# Mutating an antibody Fv against a bacterial CSD domain-containing protein

The target is a bacterial CSD domain-containing protein: MAKMTGTVKWFSARRGYGFISDETEKDYFVHFSEIQTEGFRTLKPGQQVTFEAAEDEQGRELAKEVYPEDAVAEEEELGTSEAGL

The starting Fv, numbered sequentially along its heavy (H:) and light (L:) chains, is: VH: QVQLQQPGAELVKPGASVKLSCKASGYTFTDDHMHWVKQRPGRGLEWIGRIIVDLGYIAYNEKFKSKATLTVDKPSSTAYMALSSLTSADSAVYYCARLGFNVLNEKDYWGQGTTLTVSS VL: QAVVTQESALTTSPGETVTLTCRSSTGAVTNGGLFNWVQEKPDHLFTGLIGGTIDRLPGVPARFSGSLIGDKAALTITGGQTEDEAIYFCALEIKEVNVFGGGTKLTVL

The predicted pose of the binder on its target:
Amino acid sequence: MAKMTGTVKWFSARRGYGFISDETEKDYFVHFSEIQTEGFRTLKPGQQVTFEAAEDEQGRELAKEVYPEDAVAEEEELGTSEAGL
Amino acid sequence: QVQLQQPGAELVKPGASVKLSCKASGYTFTDDHMHWVKQRPGRGLEWIGRIIVDLGYIAYNEKFKSKATLTVDKPSSTAYMALSSLTSADSAVYYCARLGFNVLNEKDYWGQGTTLTVSS
Amino acid sequence: QAVVTQESALTTSPGETVTLTCRSSTGAVTNGGLFNWVQEKPDHLFTGLIGGTIDRLPGVPARFSGSLIGDKAALTITGGQTEDEAIYFCALEIKEVNVFGGGTKLTVL
Repeated sequence: MAKMTGTVKWFSARRGYGFISDETEKDYFVHFSEIQTEGFRTLKPGQQVTFEAAEDEQGRELAKEVYPEDAVAEEEELGTSEAGL
Repeated sequence: QVQLQQPGAELVKPGASVKLSCKASGYTFTDDHMHWVKQRPGRGLEWIGRIIVDLGYIAYNEKFKSKATLTVDKPSSTAYMALSSLTSADSAVYYCARLGFNVLNEKDYWGQGTTLTVSS
Repeated sequence: QAVVTQESALTTSPGETVTLTCRSSTGAVTNGGLFNWVQEKPDHLFTGLIGGTIDRLPGVPARFSGSLIGDKAALTITGGQTEDEAIYFCALEIKEVNVFGGGTKLTVL
């Protein structure tokens, strides 16, 4: 699988998912269980990540093996990371 | 009160298909995920898959990708699992569950299960 | 696919401490896997106990705790009660997939 870089578009800690955009503004779905951090597995809008692109059976884009540059602080994970559009 | 209502039993013939239902109430259906779990006597639990209700994204256990299809009907707050090409190995209790195992680790809720019997 | 292994059965007594273990064939503990614990009481009554390997879910009695011991996830019941007689499943959650163990039947005598 190809390694890519991307920027977190948004992520909801409560729902456990969000989206990462690559350089071409293509969006990739990310589930919290794919986030490779110790502690709280959440992301912030604008956060830089590396990931492996994949597709589900319907051809929808997924991000797997997501490695963020920096871990998100505990208080932010509990309620403030739900930046919508 | 959160409730997940499933039919108690289904009886079907080998080779047929069935669509199992799970009607949710007491929470906003589109805010969560729905999981499906198979239980056979002496075989423990098997996770079948999960659908993200709002977006329709599905993760399947690889063992069930060709057997199960997960869908939702948002207006009726009902999740469905279709099982195809039924055999006696598909006879089991099937649960829907709104599991709380997310970043926040919330309370889980389980349906009472549907007992599926595949018999001539 | 990973295989998740649990003790098939354990026996304890009221007031005693017992530890149930859960091991993945792939060493998932160190690779970011999360172990969740579910209790099944008679008549197919399921209750989530532990999420994210260590976090007790809301409403779960404080005697239940989750931890890591080496390469195994552990569920410890401190001061076990007769109502804790049940089957306990662990589930490994990794890369959007869940894999249940075979379950541990806990008898409280």

All structures and outcomes here are model predictions, and none has been checked by experiment.

1. H:G56R replaces a CDR-H2 glycine that only grazes target R60 (residues without a prefix are the target's). The predicted stability of the complex is essentially unchanged. The arginine finds no lasting partner, so the starting design remains the reference, the best so far.

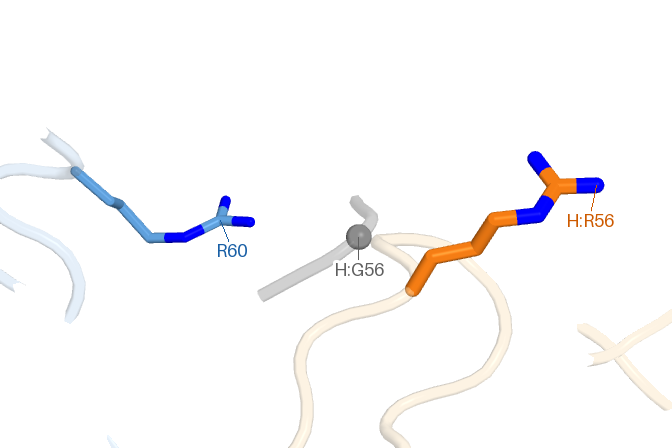
H:G56R beside R60, with the old side chain gray, the new one orange and target residues blue. Throughout, dashed lines are the polar contacts of just the one model drawn; the text goes by what most predictions agree on, which may be fewer bonds.

2. H:D54E lengthens a CDR-H2 acid that forms a salt bridge with R15. It is predicted to stabilize the complex and becomes the reference. The glutamate merely brushes R15 and Y17, while H:V103 picks up F40. The salt bridge seems dispensable, but the contacts do not clearly explain the gain.

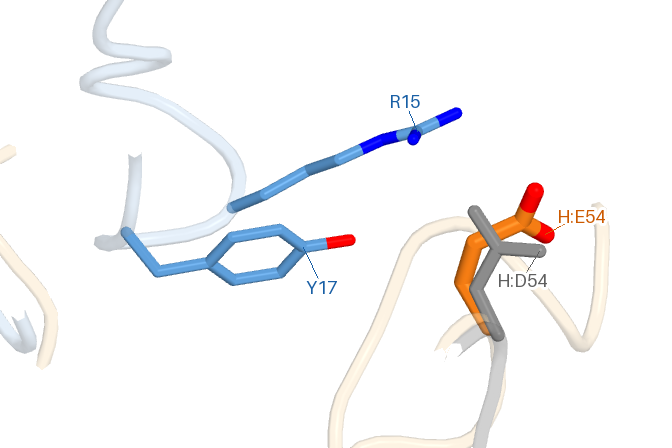
H:D54E with R15 and Y17.

3. This design combines H:I58T, H:L104F, L:G32L and L:E93L. H:I58 has no steady contact, H:L104 rests on A13 and R14, the L:G32 backbone hydrogen-bonds to R41, and L:E93 skims H31, F32 and S33. Together they are predicted to stabilize the complex, and all are carried forward. H:F104 lies against F40, L:L93 against F32 and S33, and L:L32 against Q36 while keeping the backbone bond. Added nonpolar packing probably outweighs the lost salt bridge from H:D32 to R14, though no mutation can be credited individually.

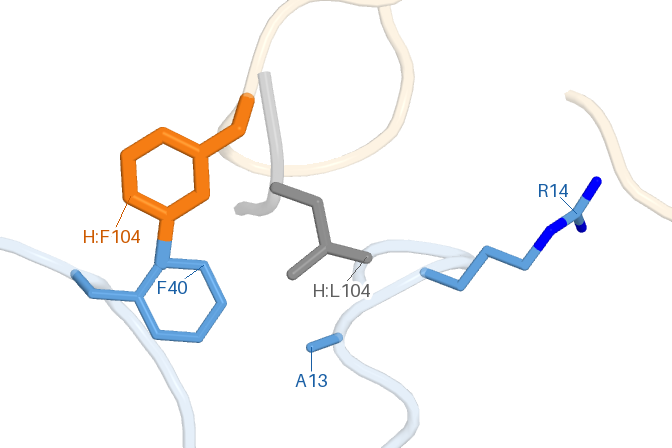
H:L104F with A13, R14 and F40.

4. H:H33Q and H:Y57E alter a histidine that hydrogen-bonds to the R15 backbone and a tyrosine nestled among F19, F29, R60 and L62. The pair is predicted to destabilize the complex severely. No reliable binding geometry emerges. A charged carboxylate is a poor substitute for a ring on this largely nonpolar patch, making H:Y57E the likelier cause.

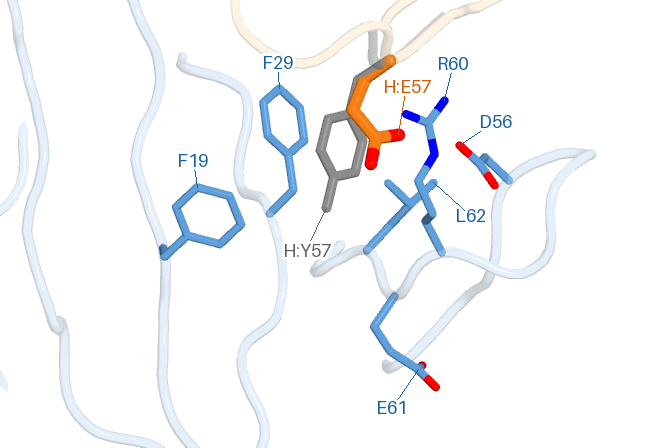
H:Y57E overlaid on the reference pose, with F19, F29, D56, R60, E61 and L62.

5. H:V103P changes a CDR-H3 valine in contact with F32 and F40. The model predicts a less stable complex, so valine stays. Proline reaches both rings, but H:Y57 loses F19 and L:E96 loses its packing on E34. Its constrained backbone may shift how the Fv sits.

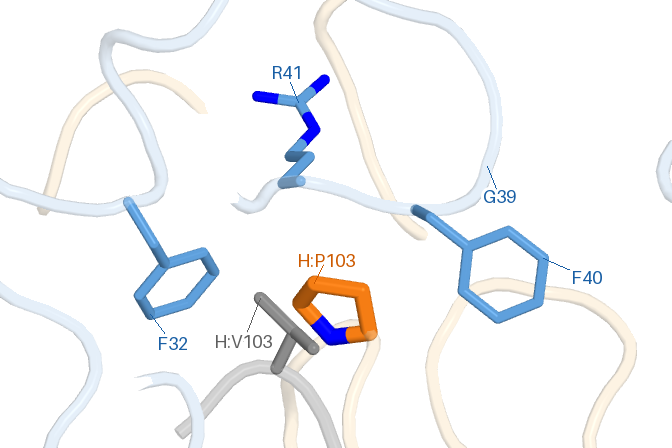
H:V103P with F32, G39, F40 and R41.

6. H:L55R replaces a leucine that sits on Y17, F19 and F29 and hydrogen-bonds to R60 through its backbone. Strong destabilization is predicted, and the Fv can no longer be placed with confidence. This lone mutation shows that the position matters. The aromatic cluster probably needs a hydrophobic partner and cannot repay the cost of burying a charge.

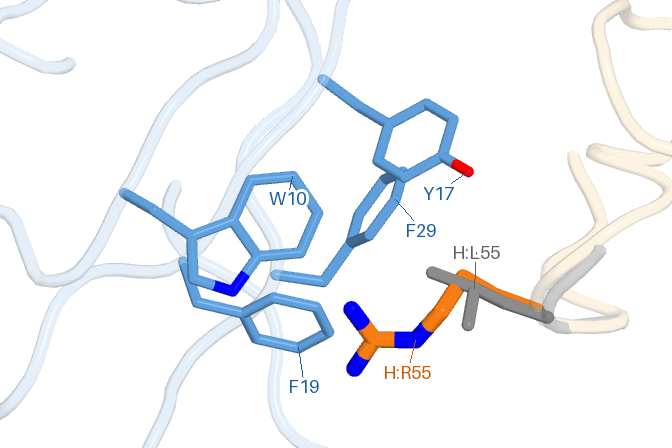
H:L55R overlaid on the reference pose, with W10, Y17, F19 and F29.

7. Next come H:I52E, H:V103P, H:F104Y and L:K95P. H:I52 contacts Y17 and F29, H:V103 and H:F104 share F40, and L:K95 lies along E34 and forms a salt bridge with E65. The set is predicted to destabilize the complex greatly, leaving no dependable pose. H:V103P was already unfavorable alone, and putting an acid against aromatic rings and removing the lysine's charge plausibly add to the damage.

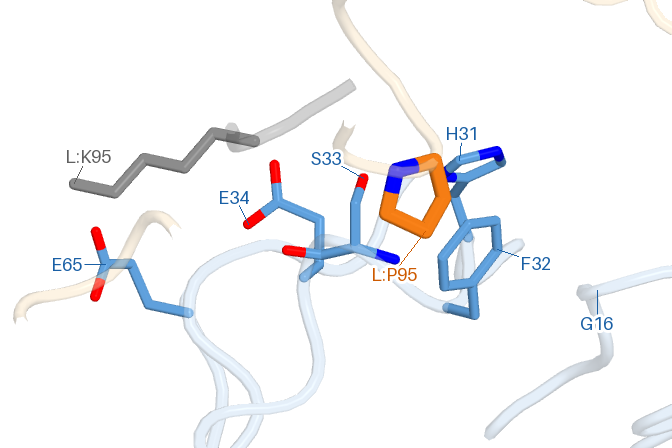
L:K95P overlaid on the reference pose, with G16, H31, F32, S33, E34 and E65.

8. H:H33E and H:L55F revisit the histidine bonded to the R15 backbone and the leucine on Y17, F19 and F29. This design is predicted to stabilize the complex and takes over as the reference. H:E33 hydrogen-bonds to target H31, H:F55 trades F29 for W10, and H:D32 regains its salt bridge with R14. Phenylalanine keeps position 55 hydrophobic, unlike arginine, but either mutation could supply the gain.

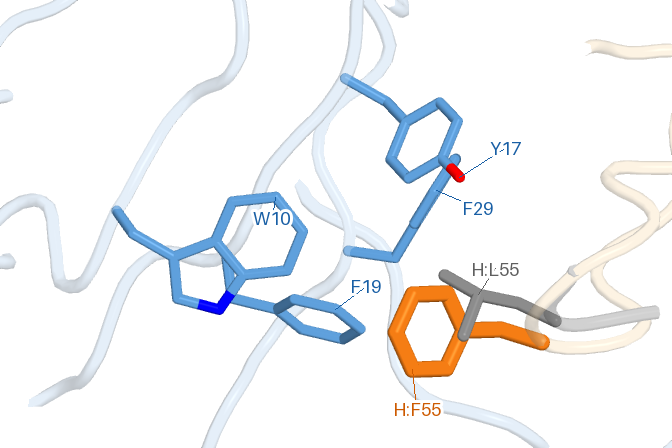
H:L55F with W10, Y17, F19 and F29.

9. H:I52F, H:F55I, H:T58N and H:F101H arrive together. H:I52 and H:F55 cover the aromatic cluster around Y17, H:T58 now hydrogen-bonds to E57, and H:F101 lightly touches F32. The predicted result is a much less stable complex with no trustworthy pose. Positions 52 and 55 both stay hydrophobic, so shape may matter as well as chemistry, although the other two mutations could be responsible.

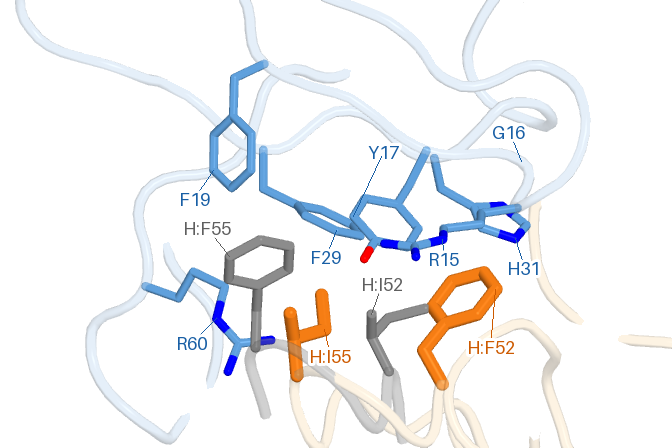
H:F55I and H:I52F with R15, G16, Y17, F19, F29, H31 and R60.

10. This design makes H:F55L, H:Y57P, H:F104Y and L:L32V. The old residues contact, respectively, W10, Y17, F19 and R60; F19, F29, R60 and L62; A13 and F40; and R41. The combination is predicted to destabilize the complex sharply. The Fv shifts, H:P57 lacks F19 and L62, H:Y104 leaves F40, and L:V32 loses the R41 bond, while H:G56 and L:E96 also lose backbone hydrogen bonds. Leucine served at position 55 before, so suspicion falls on the other three.

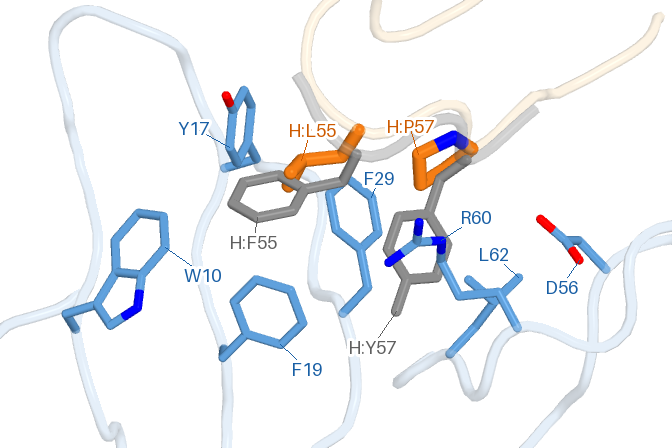
H:F55L and H:Y57P with W10, Y17, F19, F29, D56, R60 and L62.

11. The mutations are H:R50H, H:Y57W, H:E106D and L:L32Y. H:R50 grazes F29 and H31, H:Y57 occupies its patch between F19 and L62, H:E106 pairs with R14, and L:L32 bonds to R41. A large loss of stability is predicted, and the binding geometry is uncertain. The bulkier rings at H:57 and L:32 may not fit, but the effects cannot be separated.

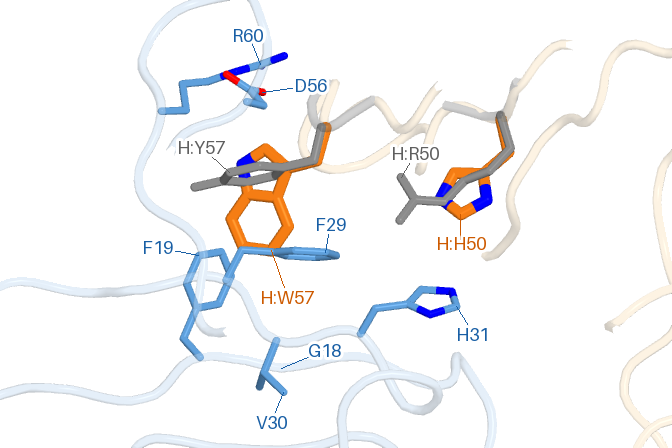
H:Y57W and H:R50H overlaid on the reference pose, with G18, F19, F29, V30, H31, D56 and R60.

12. H:F55L is now joined by H:E106L, L:N31R and L:E96P. H:F55 rests on W10, Y17 and F19, H:E106 forms a salt bridge with R14, and L:N31 barely reaches R41. L:E96 contacts H31 and the target's S33, the latter through its own backbone, but sits close to the like-charged E34. These mutations are predicted to stabilize the complex, giving a new reference. H:L55 returns to F29, while the other three new residues make no steady contact. Elsewhere, H:R50 settles on H31, H:N102 bonds to the A13 backbone and H:F104 reaches T42. Relief of repulsion from E34 may help, and the gain comes despite H:E106 and H:D32 losing their bridges to R14.

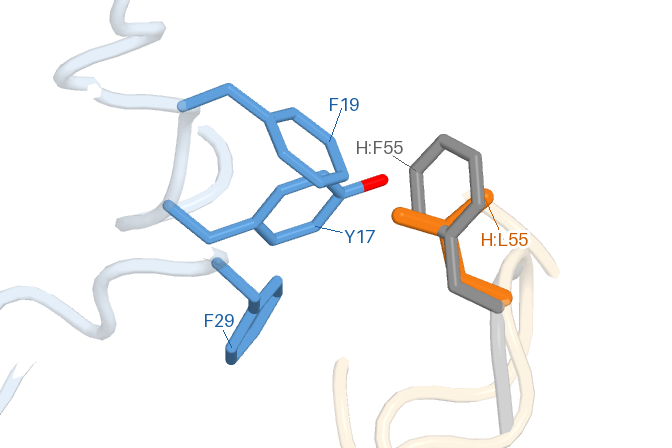
H:F55L with Y17, F19 and F29, the old binder overlaid on the new pose.

13. H:I52L, H:Y57R and H:F104I change the residues on Y17 and F29, on the patch from F19 to L62, and on A13, F40 and T42. They come with L:D55L, at a position with no steady contact. The design is predicted to destabilize the complex substantially. H:R57 gains a salt bridge with D56 but approaches the positive R60 and lacks F19 and L62. H:L52 adds H31, H:I104 keeps only F40, and H:L55 loses F19 and its R60 bond. The new charge pair apparently cannot make up for the lost packing.

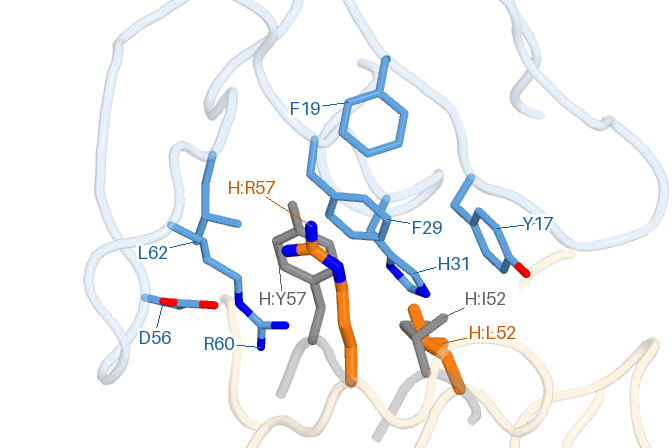
H:Y57R and H:I52L with Y17, F19, F29, H31, D56, R60 and L62.

14. L:N98V changes a CDR-L3 residue with no regular target contact. It is predicted to leave stability about where it was, and the reference stands. Valine makes no contact either, which probably explains the indifference.

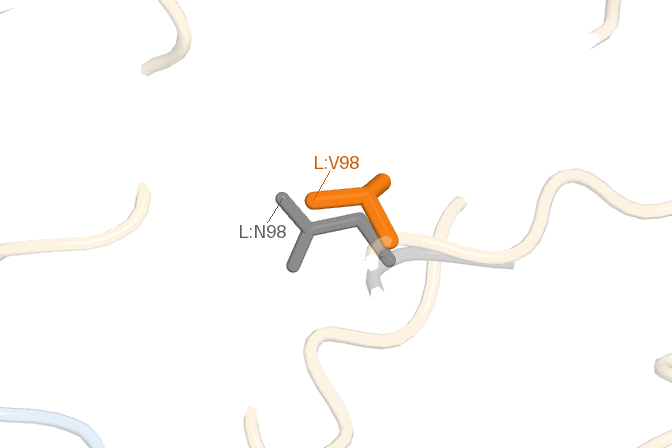
L:N98V, with no target residue near enough to draw.

15. This design introduces H:D31N, H:L55H, H:Y57M and L:R31Q. H:D31 forms salt bridges with R14 and R15, H:L55 and H:Y57 together cover F19 and F29, and L:R31 has no steady partner. The prediction is a heavily destabilized complex without a credible pose. Neutralizing the acid while making position 55 more polar and removing the ring at 57 probably weakens both electrostatics and packing.

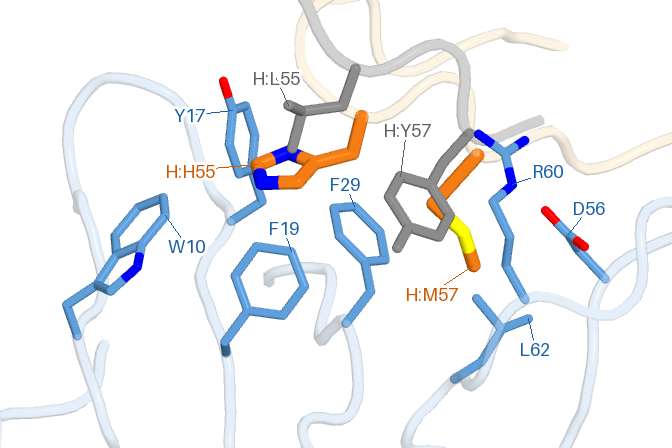
H:Y57M and H:L55H overlaid on the reference pose, with W10, Y17, F19, F29, D56, R60 and L62.

16. H:D31Y, H:E33D, L:L32V and L:I54A are tested together. H:D31 bridges R14 and R15, H:E33 bonds to target H31, L:L32 touches E38 and bonds to R41, and L:I54 has no steady contact. They are predicted to destabilize the complex markedly. H:Y31 only leans on R15, the shorter H:D33 barely reaches H31, and L:V32 moves to G39 and F40 without the R41 bond. L:L34 also loses F32. The loss of these polar anchors is the likely explanation.

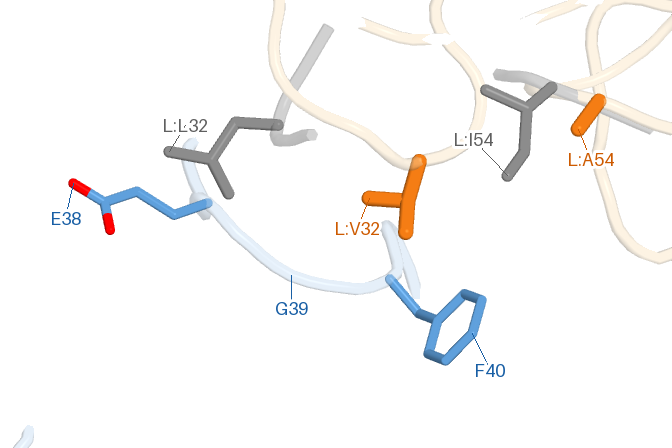
L:L32V and L:I54A with E38, G39 and F40, the old binder overlaid on the new pose.

Design 12 is the best overall, with a confidently modelled interface and a complex predicted to be far more stable than the starting one. It carries H:H33E, H:D54E, H:I58T, H:L104F, H:E106L, L:N31R, L:G32L, L:E93L and L:E96P: VH: QVQLQQPGAELVKPGASVKLSCKASGYTFTDDEMHWVKQRPGRGLEWIGRIIVELGYTAYNEKFKSKATLTVDKPSSTAYMALSSLTSADSAVYYCARLGFNVFNLKDYWGQGTTLTVSS VL: QAVVTQESALTTSPGETVTLTCRSSTGAVTRLGLFNWVQEKPDHLFTGLIGGTIDRLPGVPARFSGSLIGDKAALTITGGQTEDEAIYFCALLIKPVNVFGGGTKLTVL

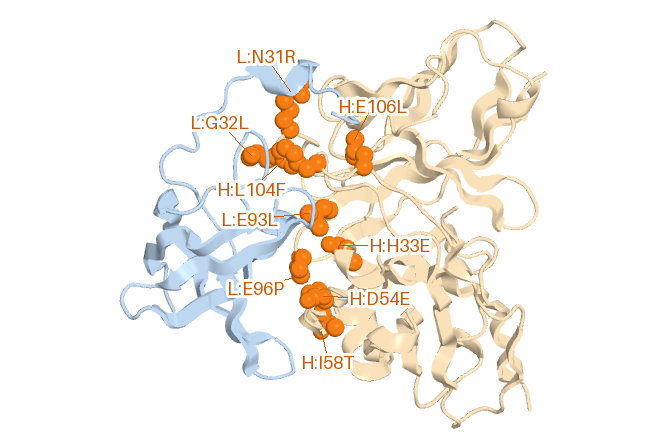
The final complex, with the target pale blue, the binder pale orange and side chains that differ from the start as orange spheres.

The predictions favor a binder that covers two aromatic patches. On Y17, F19 and F29, they favor isoleucine at H:52, leucine or phenylalanine at H:55 and tyrosine at H:57. Every design replacing H:I52 or H:Y57 fares much worse, though always with other mutations present. Around F32 and F40, they favor phenylalanine at H:104, supported by H:F101 and L:L34, with leucines at L:32 and L:93 alongside.

The favored polar anchors are an acid at H:31 for R14 and R15, glutamate at H:33 for target H31, threonine at H:58 for E57, lysine at L:95 for E65, and backbone hydrogen bonds to R60 and R41. Salt bridges from H:32, H:54 and H:106 appear expendable. The clearest things to avoid, each tested alone, are arginine at H:55 and proline at H:103. More tentatively, the predictions argue against other charges on the aromatic patches, valine at L:32 and an acid beside E34.